The target is a Vibrio deoxyribodipyrimidine photo-lyase, or possibly one domain of it, an enzyme that uses light to repair UV-damaged DNA. The site spans helices, strands and loops, mixing hydrophobic side chains with charged ones and accessible backbone. The binder is a nanobody.

Target: MKLVWLRRDLRAVDNAALNEALISGEPVCALFVATPQQWQQHDLAPIQADLIYRRLFALQEELSALNVPLLYREVATFADSVDAVQQVAVASGAKQVLANRDYELNEQKRDALAAERLQQHGIDWHSFDDKCVMAPGSV

Starting nanobody: QVQLQESGGGLVQPGGSLRLSCAASGFTIRNTIMRWYRQAPGEEREFVAFIYNEGDFINYADSVKGRFTISRDNGKNTLYLQMNSLKPEDTAVYFCVAEIFLYSESWGQGTQVTVSS

Numbering runs sequentially along each chain, not by an antibody scheme. Every structure here is modeled, and every effect on binding is a prediction rather than a measurement. The baseline is the best design so far.

## Design 1

The nanobody takes N53I, D56Y and E105D. Its Asn53 grazes target Ser64 and Asn67, Asp56 grazes Asn67, and Glu105 forms a salt bridge with target Arg73. The predicted outcome is a decline in binding. The complex cannot be placed reliably, and no single mutation can be blamed.

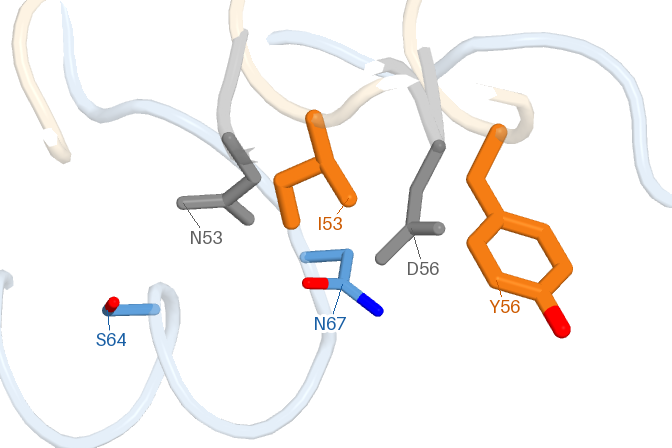
D56Y and N53I, laid onto the baseline pose near target Ser64 and Asn67, with old side chains gray, new ones orange and target residues blue. Dashes in these pictures mark polar contacts in a single prediction; some don't hold up in repeat predictions, and the text doesn't count them.

## Design 2

Next come N59E and L102F. Binder Asn59 hydrogen-bonds to the backbone of target Ser92, while Leu102 rests against target Phe57 and Tyr72. With these mutations, the model appears to bind less tightly. Its pose is uncertain. Glutamate cannot donate a hydrogen bond as asparagine can, but either mutation could be responsible.

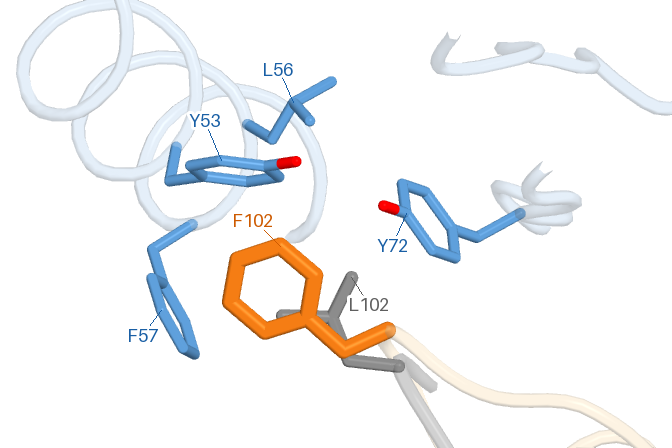
L102F with target Tyr53, Leu56, Phe57 and Tyr72.

## Design 3

E105G removes a CDR3 carboxylate that pairs with target Arg73. Compared with the baseline, it produces looser predicted binding. No dependable pose emerges, but glycine cannot make the salt bridge. The shorter aspartate in design 1 also accompanies a decline, so reach may matter alongside charge.

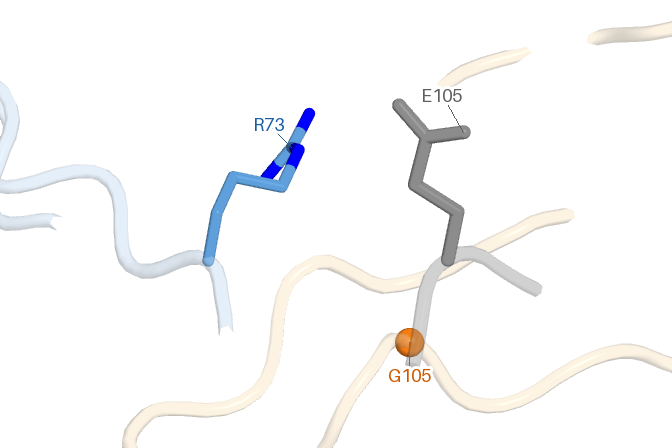
E105G with target Arg73.

## Design 4

R35Y and F101N come together. Binder Arg35 hydrogen-bonds to target Ser92 and sits near the like-charged Arg73; Phe101 lies against target Leu56, Phe57, Gln60, Leu70 and Tyr72. Afterward, predicted affinity is much lower, and the pose is unresolved. A small amide probably suits that largely hydrophobic patch poorly, though R35Y may contribute.

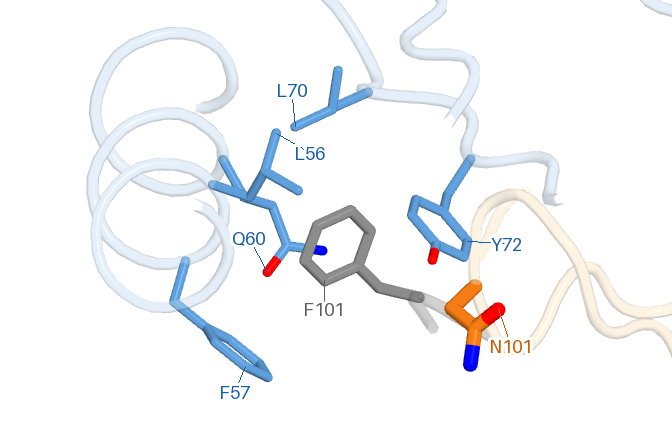
F101N, laid onto the baseline pose, with target Leu56, Phe57, Gln60, Leu70 and Tyr72.

## Design 5

This design combines Y52V, E99Y and F101T. Binder Tyr52 leans on target Asn67 and Pro69, Glu99 touches Leu71 and pairs with Arg73, and Phe101 covers the hydrophobic patch. The computed call is strongly unfavorable. Without a trustworthy pose, I cannot separate the loss of the rings from the loss of the charge.

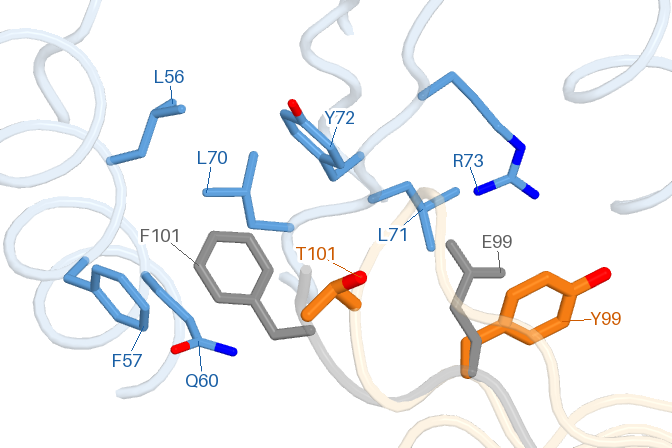
F101T and E99Y, laid onto the baseline pose, with target residues including Phe57, Leu71 and Arg73.

## Design 6

L102F now comes alone, replacing the binder leucine against target Phe57 and Tyr72. The predicted result is a decline. The pose is again uncertain, but a rigid ring may fit less well than leucine. This mutation could account for design 2, leaving the effect of N59E unknown.

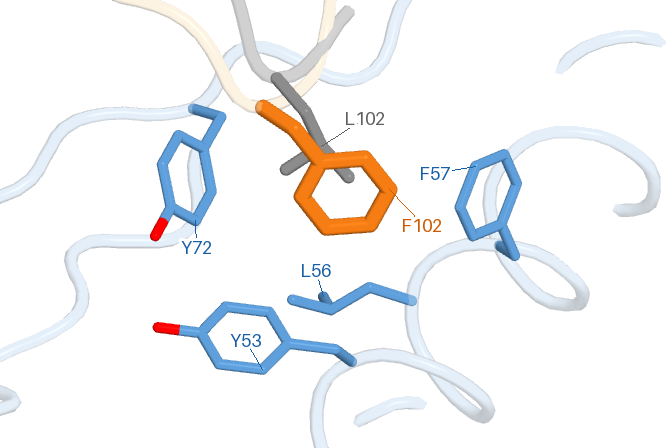
L102F beside target Tyr53, Leu56, Phe57 and Tyr72.

## Design 7

N53D and F57I both alter CDR2. Binder Asn53 brushes target Ser64 and Asn67, and the binder's own Phe57 rests on target Pro27 and Asn67. With this pair, the model appears to bind far less tightly. No convincing pose is available to explain why.

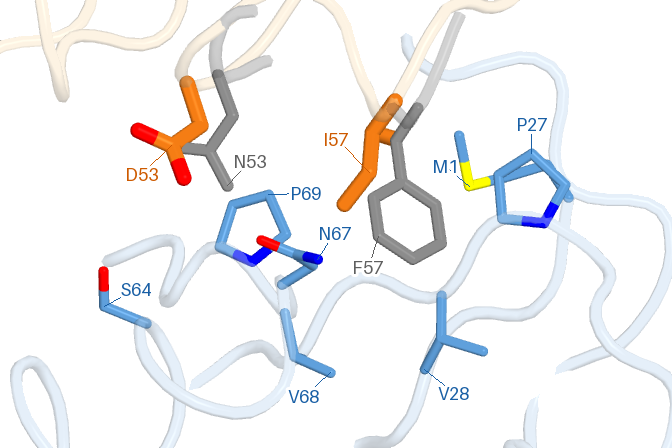
F57I and N53D with target residues including Pro27, Val28, Ser64 and Asn67.

## Design 8

The mutations are R30K, F57N and E99D. Binder Arg30 has no persistent target contact, Phe57 lies on target Pro27 and Asn67, and Glu99 meets Leu71 and Arg73. Against the baseline, they produce tighter predicted binding, and all three carry forward.

Binder Asn57 keeps the Pro27 contact and adds hydrogen bonds to the backbone of target Val28 and Asn67, which neither phenylalanine nor isoleucine side chains can offer. Asp99 preserves the glutamate's contacts, and Lys30 makes no lasting ones. The hydrogen bonds are a plausible explanation, though F57N is not isolated.

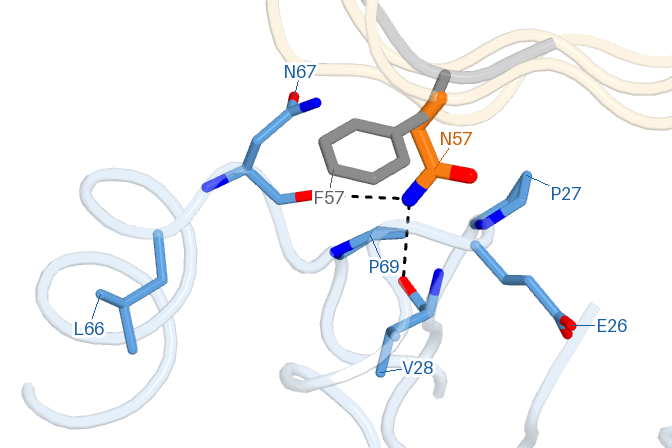
F57N with target residues including Pro27, Val28 and Asn67.

## Design 9

I33M, D99A and L102Y go onto the new baseline. Binder Ile33 touches target Pro69 and Leu71, Asp99 touches Leu71 and pairs with Arg73, and Leu102 meets target Tyr53, Phe57 and Tyr72. After these mutations, computed affinity is much lower, with no reliable pose. Losing the acid and putting another ring at 102 are both plausible costs.

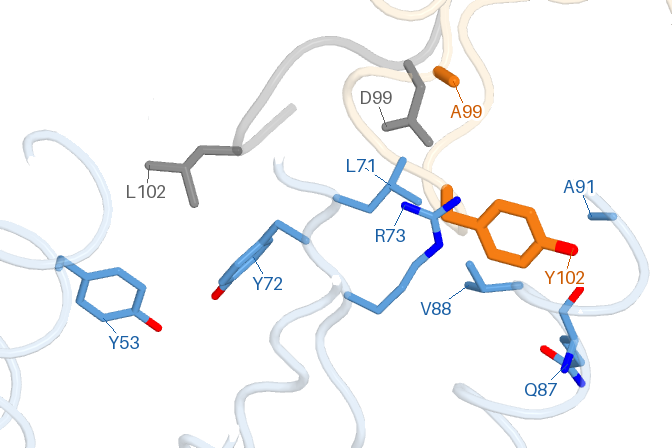
L102Y and D99A, laid onto the baseline pose, with target residues including Tyr53, Tyr72 and Arg73.

## Design 10

N53G removes a binder side chain that, in this baseline, hydrogen-bonds to target Asn67. The predicted effect is strongly favorable, and this becomes the baseline. Gly53 only skims Asn67, so its contacts do not explain the gain. Glycine may relieve crowding or backbone strain in CDR2, which isoleucine and aspartate would be unlikely to do.

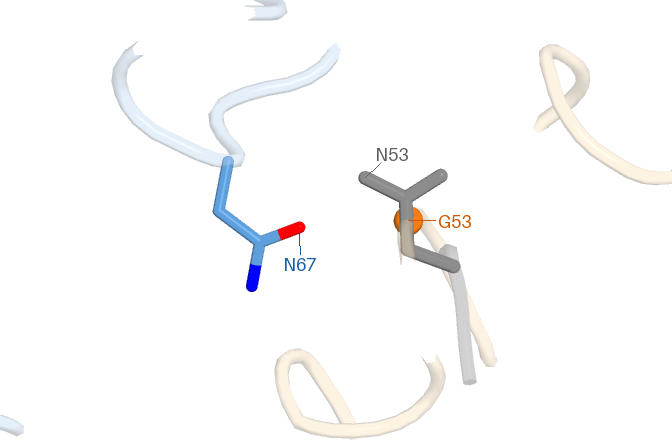
N53G with target Asn67.

## Design 11

I33L is paired with Y103R. Binder Ile33 sits on target Pro69 and Leu71, while Tyr103 has no lasting target contact. The predicted outcome is an improvement, and both mutations are kept. Leu33 touches the same residues, Arg103 makes no stable contact, and binder Phe101 loses touch with target Tyr72. The contacts reveal neither the reason nor which mutation helps.

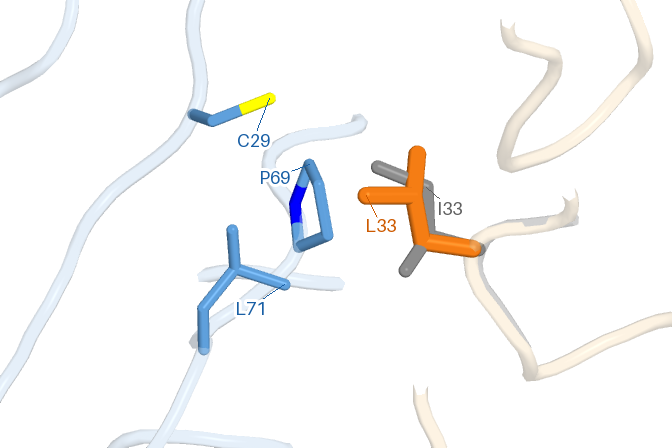
I33L with target Cys29, Pro69 and Leu71.

## Design 12

F101V replaces the binder ring lying against target Leu56, Phe57, Gln60 and Leu70. With it, the model appears to bind less tightly. Val101 reaches only Gln60. Binder Leu102 picks up target Leu56, but Arg35 loses its hydrogen bond to target Ser92. Valine seems too small to cover the patch.

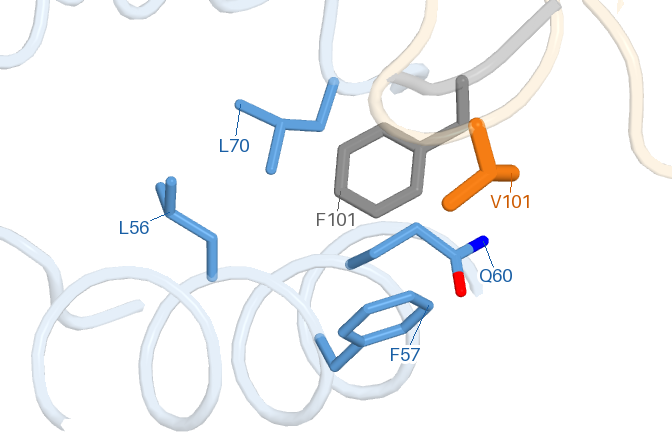
F101V with target Leu56, Phe57, Gln60 and Leu70.

## Design 13

F101H puts an imidazole in place of the same phenyl ring on the hydrophobic patch. Relative to the baseline, it produces much looser predicted binding. His101 holds no steady contact. Binder Leu102 gains target Leu56 and Leu70, while Phe50 loses target Ser92. As histidine fares worse than valine, nonpolar character probably matters more than simply having a ring.

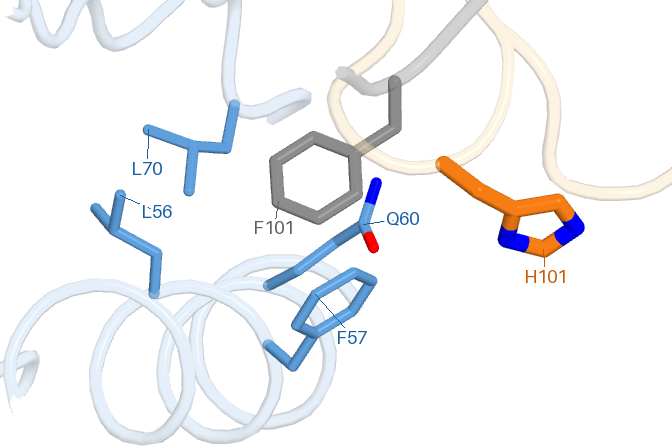
F101H with target Leu56, Phe57, Gln60 and Leu70.

## Design 14

Y52N accompanies F101Y. Binder Tyr52 now hydrogen-bonds to target Ser64 and lies along Asn67, Val68 and Pro69; Phe101 occupies its usual patch. After the pair, predicted affinity is far lower and the pose indeterminate. Asparagine offers less surface at 52, and a hydroxyl at 101 may be awkward to bury, but either could dominate.

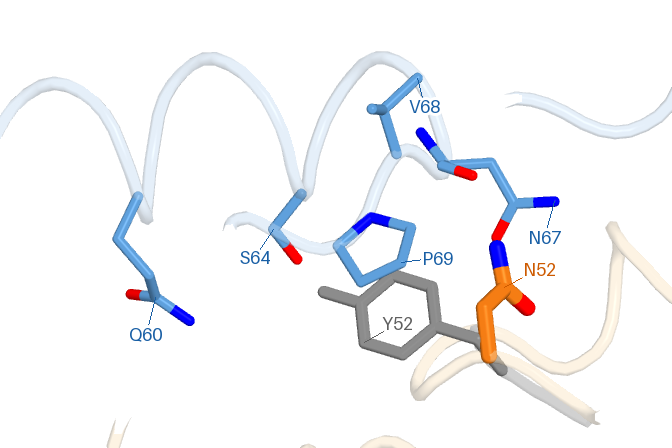
Y52N, laid onto the baseline pose, with target residues including Ser64, Asn67 and Pro69.

## Design 15

Here the mutations are F50Y, Y52L and L102Y. Binder Phe50 contacts target Met1, Cys29 and Ser92, Tyr52 spans Ser64 and Asn67 to Pro69, and Leu102 meets target Phe57 and Tyr72. The computed verdict is strongly unfavorable, with no credible pose. Leucine cannot supply Tyr52's hydrogen bond, and the new tyrosines may crowd their sites, though these effects are inseparable.

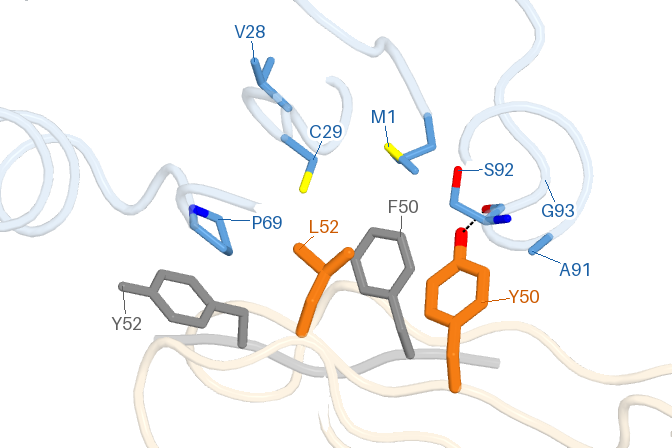
Y52L and F50Y with target residues including Met1, Cys29, Pro69 and Ser92.

## What the target wants

Design 11 is the best overall, carrying R30K, I33L, N53G, F57N, E99D and Y103R. It is predicted to bind far better than the start, with a confidently modeled interface.

Final nanobody: QVQLQESGGGLVQPGGSLRLSCAASGFTIKNTLMRWYRQAPGEEREFVAFIYGEGDNINYADSVKGRFTISRDNGKNTLYLQMNSLKPEDTAVYFCVADIFLRSESWGQGTQVTVSS

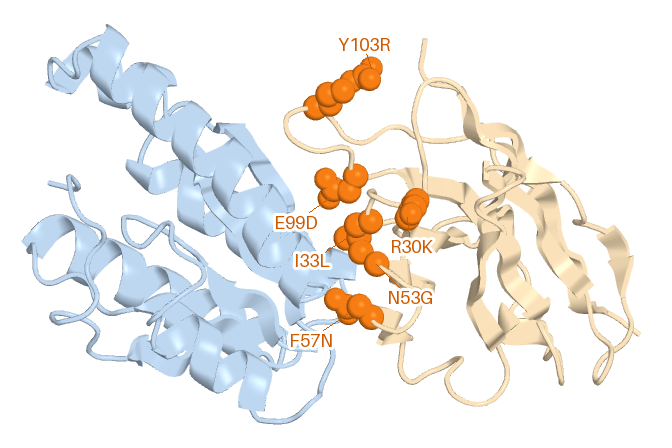
The final complex, with the target pale blue, the binder pale orange and side chains that differ from the start as orange spheres.

In CDR3, the predictions favor a large nonpolar ring at binder position 101, over target Leu56, Phe57 and Leu70, with leucine beside it at 102. They also favor acids facing target Arg73: Glu105 and, less directly tested, Asp99.

In CDR2, they clearly favor glycine at 53. Evidence from combined mutations supports Tyr52 along the target's Asn67 loop and Asn57 bonding to target backbone, as well as Leu33 in CDR1 over target Pro69 and Leu71. Binder Arg35, Tyr37, Phe47, Phe50 and Asn59 hold the region around target Ala91 to Gly93, and Asp62 pairs with target Lys95, though none is tested alone.

The predictions argue against small or polar residues at 101, aromatics at 102, and removing the acids near target Arg73.